# Minibinder design against a DUF192 domain-containing protein

The target is a DUF192 domain-containing protein from Basilea psittacipulmonis.

Target sequence: MIRSEGKKMIKKWMKHFAEYIGSKNVWTLSLEDKVIDIEFATSLKSRCRGLMGRTIPQRLLLIPNCKCVHTFGMSCPLTIYALNSRLKICAKKDSLVPNRIWGSLHAQYILEVPTHLKITNEELRKIHRFIFTKIVGSKKEMMSYMEKEYESFKS

Starting binder: DDLEQMFLLLQAIRDAKNAGNKELFDKFSKNYEANKEAFKKGKKLKWTFTPKELEKMMEELAKQ

Predicted structure:
Amino acid sequence: MIRSEGKKMIKKWMKHFAEYIGSKNVWTLSLEDKVIDIEFATSLKSRCRGLMGRTIPQRLLLIPNCKCVHTFGMSCPLTIYALNSRLKICAKKDSLVPNRIWGSLHAQYILEVPTHLKITNEELRKIHRFIFTKIVGSKKEMMSYMEKEYESFKS
Amino acid sequence: DDLEQMFLLLQAIRDAKNAGNKELFDKFSKNYEANKEAFKKGKKLKWTFTPKELEKMMEELAKQ
Repeated sequence: MIRSEGKKMIKKWMKHFAEYIGSKNVWTLSLEDKVIDIEFATSLKSRCRGLMGRTIPQRLLLIPNCKCVHTFGMSCPLTIYALNSRLKICAKKDSLVPNRIWGSLHAQYILEVPTHLKITNEELRKIHRFIFTKIVGSKKEMMSYMEKEYESFKS
Repeated sequence: DDLEQMFLLLQAIRDAKNAGNKELFDKFSKNYEANKEAFKKGKKLKWTFTPKELEKMMEELAKQ
């Protein structure tokens, strides 16, 4: 019976997520040849609104506890990644045009990426690692993540 | 709270590296390393710069 361990881990991660994200919900991440912002949807308004109403969105948006998104009110296409409860990418919708709905049954998180940002697979791996660290929220795991990043800066 | 400040300091290190500012990189790194050791030992962390000061310096580094 596969029911309680995954739910317990998710509840723990959501609590830590709120503790670490509540004071700052937008983070800047340096990639190889660009700098991007990642916004974590921490309110019902931001979850429902998404990137809607922005002329040209310049941010990635992570929506926790979400299986389904819409593009009504969008000005540009989005590439959507669904992450399951183990934070593994389980579905992708490339270049979802405005005025559509898309979802994945196994999704636990949705990552919205404005298609014009041209995020490469290598860049996506760095973004994914960062998201994992923020969602996991464990102090030990957070320290381990920060040490890896720090060592990469020393070269 | 301490981890949030450590993470902000780490972001400042990244910004100094990207800007090529070795002086700030070294200052931020020294504070980060000292606080990493203090955290492991359960000791109180000490901050060379406040979060507000770090955010200002990061804005200036972004102009570089």

Every structure and effect described here comes from a computer prediction, and none has been measured.

1. F7M leaves predicted affinity essentially unchanged. In the binder's first helix, F7 lies against target M142 and M146, while the methionine keeps M146 and trades M142 for F132. Either hydrophobic side chain seems to suit this greasy patch, and the starting design remains the current lead.

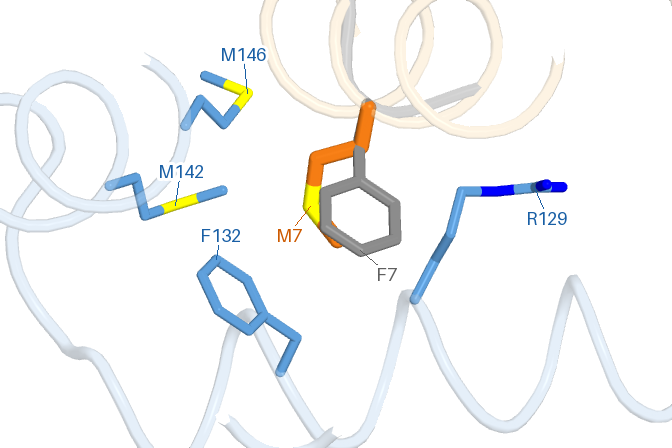
F7M near target R129, F132, M142 and M146, with the old binder overlaid on the new pose; the old side chain is gray, the new one orange and the target's residues blue. Here and below, any dashes link polar atoms that lie close in one sampled model; the text follows the consensus of the predictions, so the two can differ.

2. With F7M+R14E+F39Y, predicted affinity rises sharply, and all three replacements are carried forward. M7 rests against target R129, F132 and M146. Further along helix 1, E14 keeps the arginine's contact with target F153 and adds a salt bridge to K88, while in helix 2, Y39 touches target M143 as F39 did. Binder Q11 also gains a hydrogen bond to target R129, and binder E55 comes up against target E122. Putting an acid near K88 is an attractive explanation, but this step cannot apportion the credit.

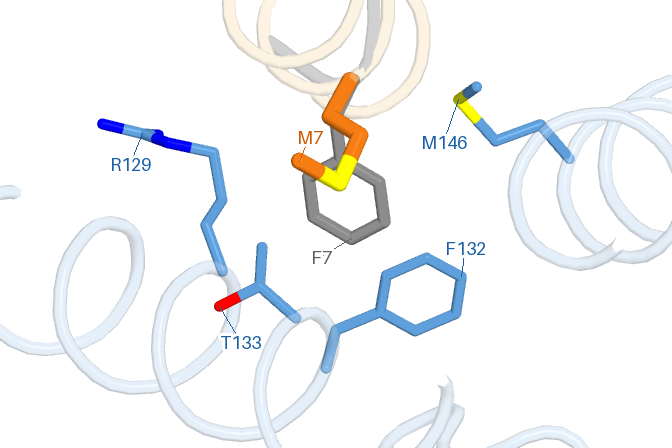
F7M beside target R129, F132, T133 and M146, with the old binder superposed on the new pose.

3. K36M is a better predicted binder and becomes the current lead. The helix 2 lysine only grazes target M143 and E147, whereas the methionine settles against M143, probably a better match for that nonpolar surface. Binder K40 now pairs with target E147, and binder Y32 hydrogen-bonds to the backbone of target M146, although binder M6 loses its packing there.

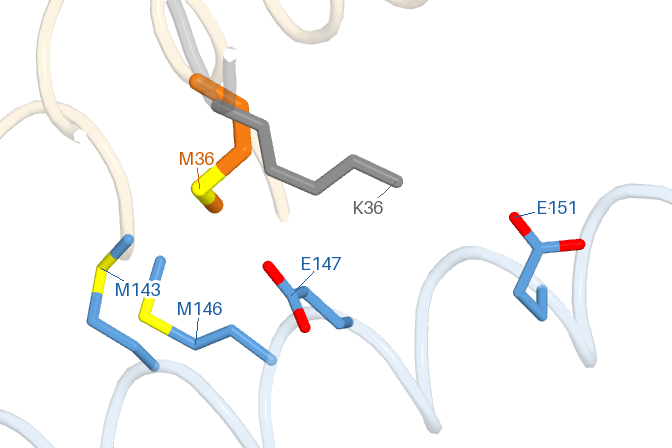
K36M with target M143, M146, E147 and E151.

4. I13W+Y32L+K40V comes out far behind in the prediction. In the current lead, I13 of helix 1 and Y32 of helix 2 both lie against target Y150, I13 also touches F153, and binder K40 bridges to target E147. The variant cannot be placed reliably, so its contacts are unknown. Crowding by tryptophan, or loss of the tyrosine hydroxyl or lysine charge, could each contribute.

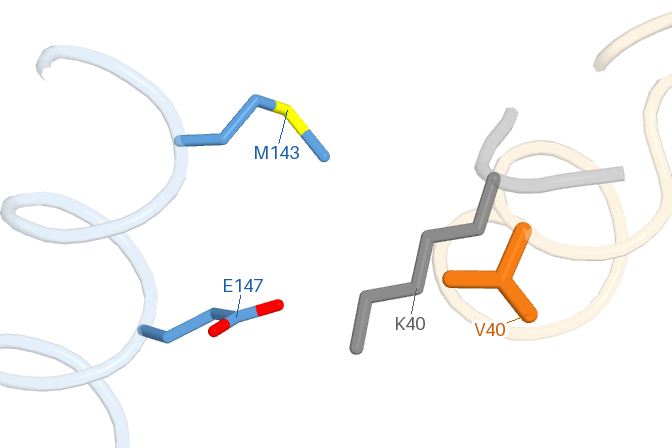
K40V near target M143 and E147, with the variant placed on the earlier design's pose.

5. Predicted affinity falls steeply with K17A. This helix 1 lysine lies along target F153 and hydrogen-bonds to its backbone. Alanine has neither the reach nor the donor group, and the model no longer finds a convincing arrangement for the complex. Since this is a lone replacement, K17 looks like an important anchor near the target's C-terminus.

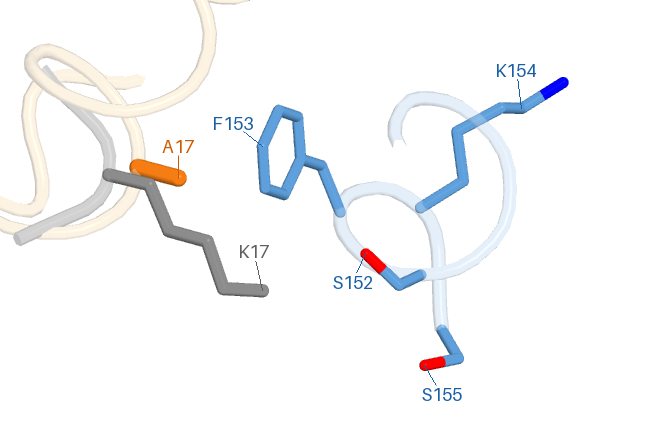
K17A beside target S152, F153, K154 and S155.

6. E59D increases predicted affinity and is kept in the current lead. In helix 3, the glutamate only brushes target E122 and R125, but the aspartate forms a salt bridge with R125. The charge is the same, so the gain probably comes from the shorter side chain presenting its carboxylate in a better place.

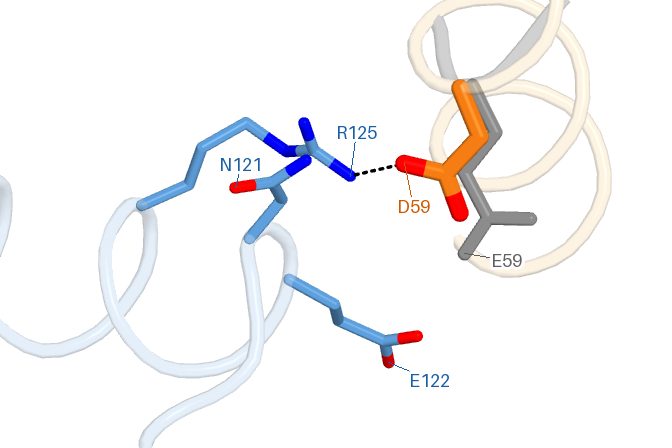
E59D with target N121, E122 and R125.

7. I13V makes no appreciable difference to predicted affinity. Valine in helix 1 touches target Y150 and F153 just as isoleucine does, and binder S29 gains a backbone hydrogen bond with Y150. The position appears to tolerate a slightly smaller branched side chain, and the current lead keeps I13.

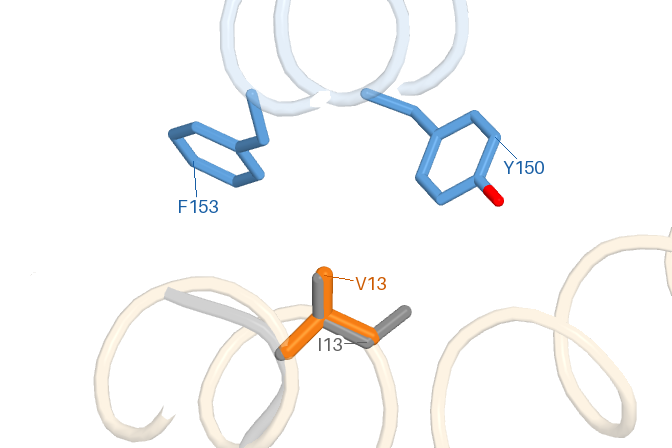
I13V against target Y150 and F153.

8. K17T+F25E+K40R is a much poorer predicted binder. In the current lead, K17 and the helix 2 residue F25 both contact target F153, F25 also meets K154, and binder K40 spans target M143 and E147. No trustworthy complex emerges for the variant. Shortening K17 is a suspect, given step 5, but swapping an aromatic ring for an acid beside F153 could also hurt, and the arginine cannot be judged separately.

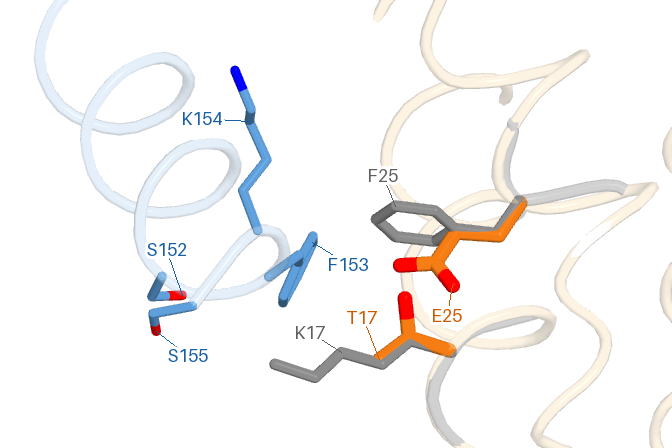
K17T and F25E near target S152, F153, K154 and S155, with the variant set on the earlier design's pose.

9. E4I+Y39R+K52L brings a large decrease in predicted affinity. Binder E4, early in helix 1, forms a salt bridge with target R129, and K52 in helix 3 bridges to target E32 and E122. Neither hydrophobic substitute keeps a consistent contact with the target, while binder R39 still touches target M143. Losing charge pairing on two helices is a plausible cause, though the individual effects are unresolved.

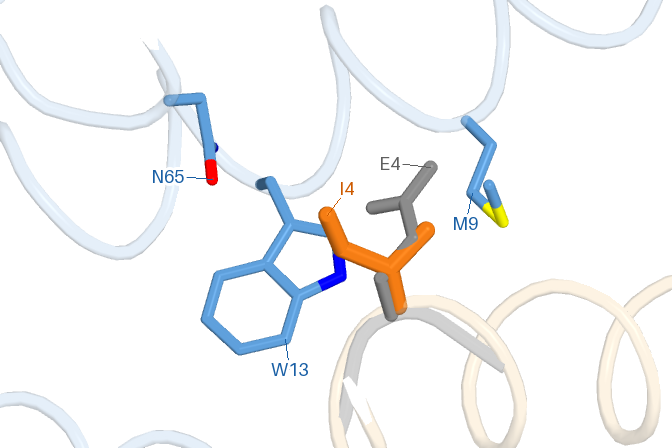
E4I with target M9, W13 and N65, the old binder overlaid on the new pose.

10. For L10K, predicted affinity falls a long way. The helix 1 leucine nestles among target M146, Y150 and F153. Lysine keeps M146 and finds a salt bridge with E149, but gives up both aromatic rings and brings its positive charge near target K88. Binder F25 also comes away from F153. The new ion pair apparently cannot repay the lost hydrophobic packing.

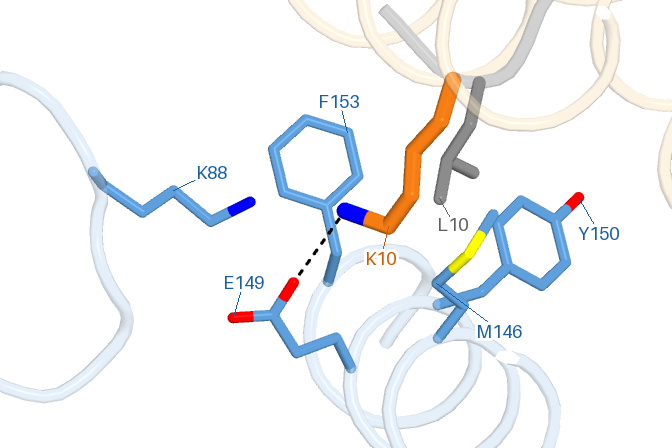
L10K among target K88, M146, E149, Y150 and F153.

11. The prediction puts M6N+M7E+F25W well behind the current lead. Binder M6 has only a glancing contact with target M146, but M7 lies against R129, F132 and M146, and binder F25 against target F153 and K154. The variant's placement is too uncertain to read contacts from. A carboxylate on the largely nonpolar patch at position 7 is one likely problem, and the bulk of tryptophan may be another.

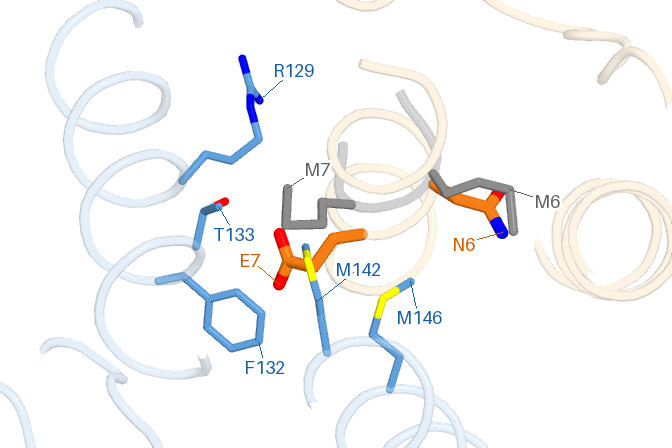
M7E and M6N near target R129, F132, T133, M142 and M146.

12. Predicted affinity decreases greatly with M36L+K52E+M58S. Binder L36 preserves the contact with target M143 and also reaches E147. The contact losses are clearer in helix 3, where E52 no longer pairs with target E32 and E122, and S58 leaves target R125 and only skims E5 and G6. Binder E4 loses its bridge to target R129 too. Reversing a charge that faces acidic residues may be the main cost, but no replacement is isolated.

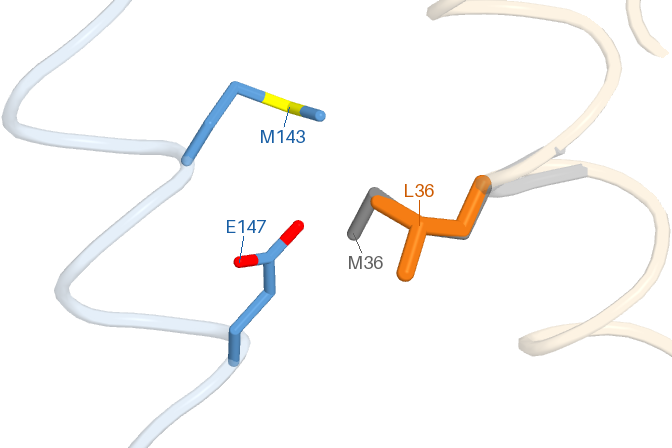
M36L beside target M143 and E147, with the old binder superposed on the new pose.

13. Q11F makes a far poorer predicted binder. From helix 1, the glutamine lies along target R125 and R129, hydrogen-bonding to the backbone of the first and the side chain of the second. Phenylalanine can make neither bond and touches H128 instead. Salt bridges from binder E4 to target R129 and from binder K52 to target E122 also disappear, suggesting that the amide helps hold this polar region in register.

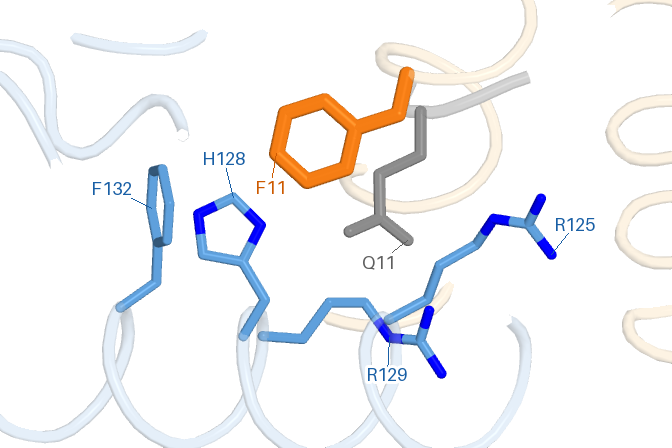
Q11F with target R125, H128, R129 and F132.

14. With M7F+E14R+M36K, all returns to starting residues, predicted affinity falls markedly. Binder F7 keeps the methionine's target partners and adds M142, but R14 loses the salt bridge to target K88, and K36 makes only marginal contact with target M143 and E147. Steps 1 and 3 suggest that position 7 matters little here and that position 36 contributes. The result also fits a preference for an acid at position 14, without proving it.

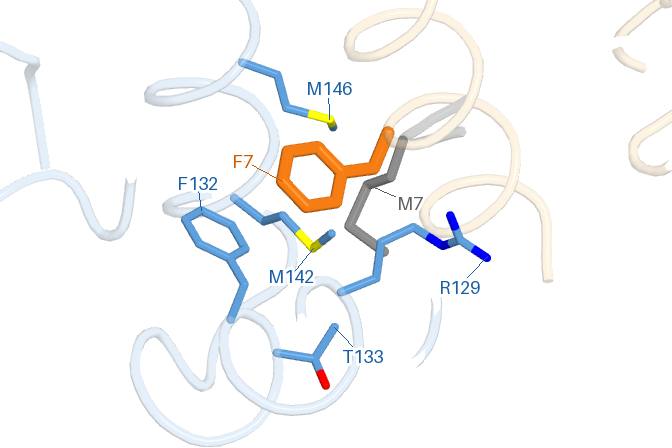
M7F among target R129, F132, T133, M142 and M146.

15. E55W comes out a long way behind in the prediction. The helix 3 glutamate sits close to target E122, a like charge, but it also forms a salt bridge with R125. With tryptophan there, the model cannot settle on a dependable complex. Any relief from repulsion is presumably outweighed by the lost bridge or the added bulk.

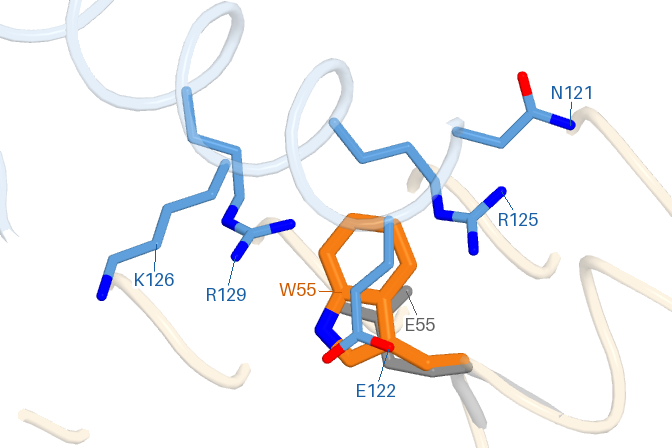
E55W near target N121, E122, R125, K126 and R129, with the variant placed on the earlier design's pose.

16. L8Y causes a large fall in predicted affinity. The helix 1 leucine leans on target R129, and tyrosine keeps that contact while adding a hydrogen bond, so the local contacts alone do not explain the result. Elsewhere, binder E4 loses its bridge to R129, Q11 its bond to the target R125 backbone, and L3 its contact with target M146. The larger ring may be nudging the helix out of position.

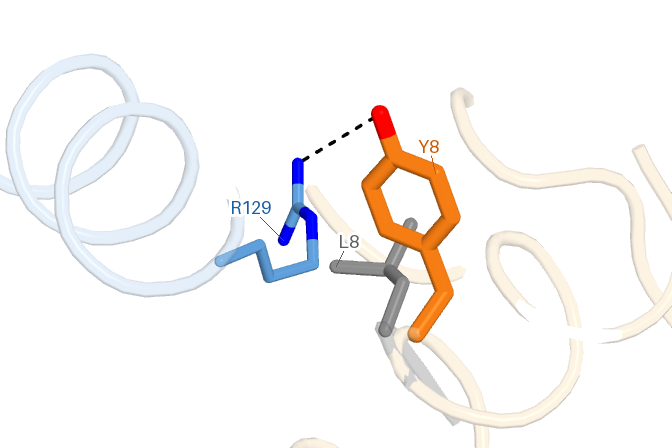
L8Y beside target R129.

17. Predicted affinity decreases sharply for E4K. The helix 1 glutamate pairs with target R129, whereas lysine carries the same charge as the arginine and scarcely reaches it. Binder L3, Q11 and K52 lose contacts as well. Together with the E4I-containing variant in step 9, this points to a preference for an acid here.

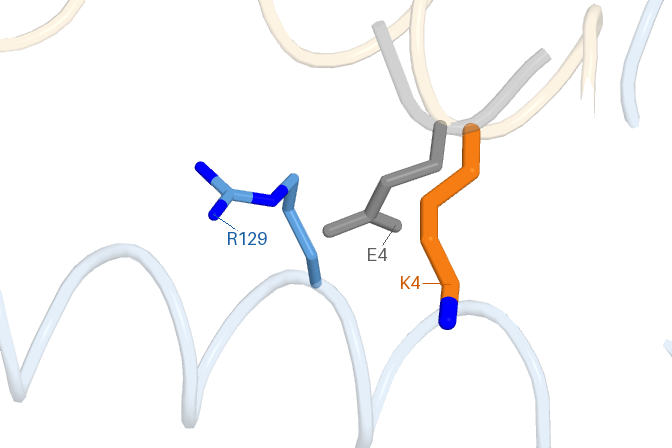
E4K beside target R129.

18. L10Y is a poorer predicted binder. Tyrosine at this helix 1 position touches target E149 and Y150 but loses the leucine's contacts with M146 and F153. The penalty is smaller than for lysine, yet both replacements give up F153, suggesting that this hollow favors a compact aliphatic side chain.

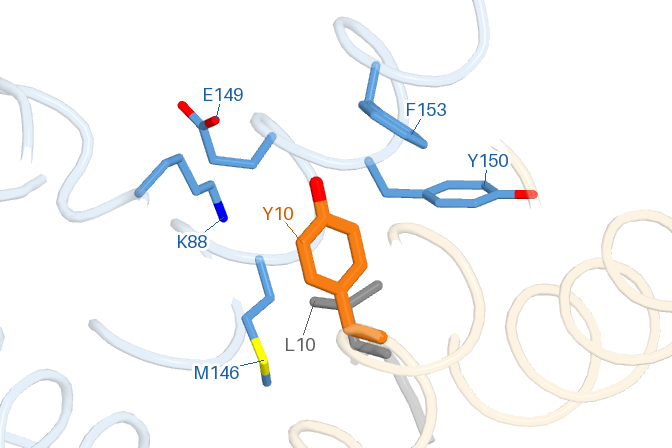
L10Y among target K88, M146, E149, Y150 and F153.

The best design overall is the one from step 6, carrying F7M+R14E+K36M+F39Y+E59D. It is a far better predicted binder than the starting design, and its interface is modelled with confidence.

Final binder: DDLEQMMLLLQAIEDAKNAGNKELFDKFSKNYEANMEAYKKGKKLKWTFTPKELEKMMDELAKQ

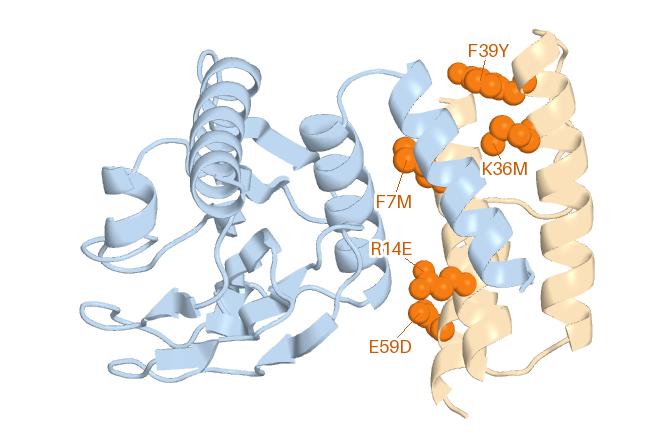
The whole final complex, with the target pale blue, the binder pale orange and side chains that differ from the start as orange spheres.

The predictions favor a binder that covers the target's C-terminal hydrophobic surface, formed by F132, M142, M143, M146, Y150 and F153, with well-fitted nonpolar side chains. On the binder, that means leucine at 10, methionine or phenylalanine at 7, isoleucine or valine at 13, and methionine rather than lysine at 36. Binder L3, F25, Y32 and Y39 complete this face, though none is tested alone. Lysine at 17 is strongly favored over alanine, probably because it reaches the backbone of target F153.

Around that core, the predictions favor matched polar groups. Target R129 and R125 are served by binder E4, Q11, E55 and D59, with L8 resting alongside. Binder E14 pairs with target K88, K40 with E147, and K52 with E32 and E122, although the evidence for these comes from combined replacements. The changes to avoid are charge at position 10, large aromatics at 8, 10, 11 or 55, and removal or reversal of paired charges. In these models, a new hydrogen bond or salt bridge does not help when it comes at the expense of the surrounding fit.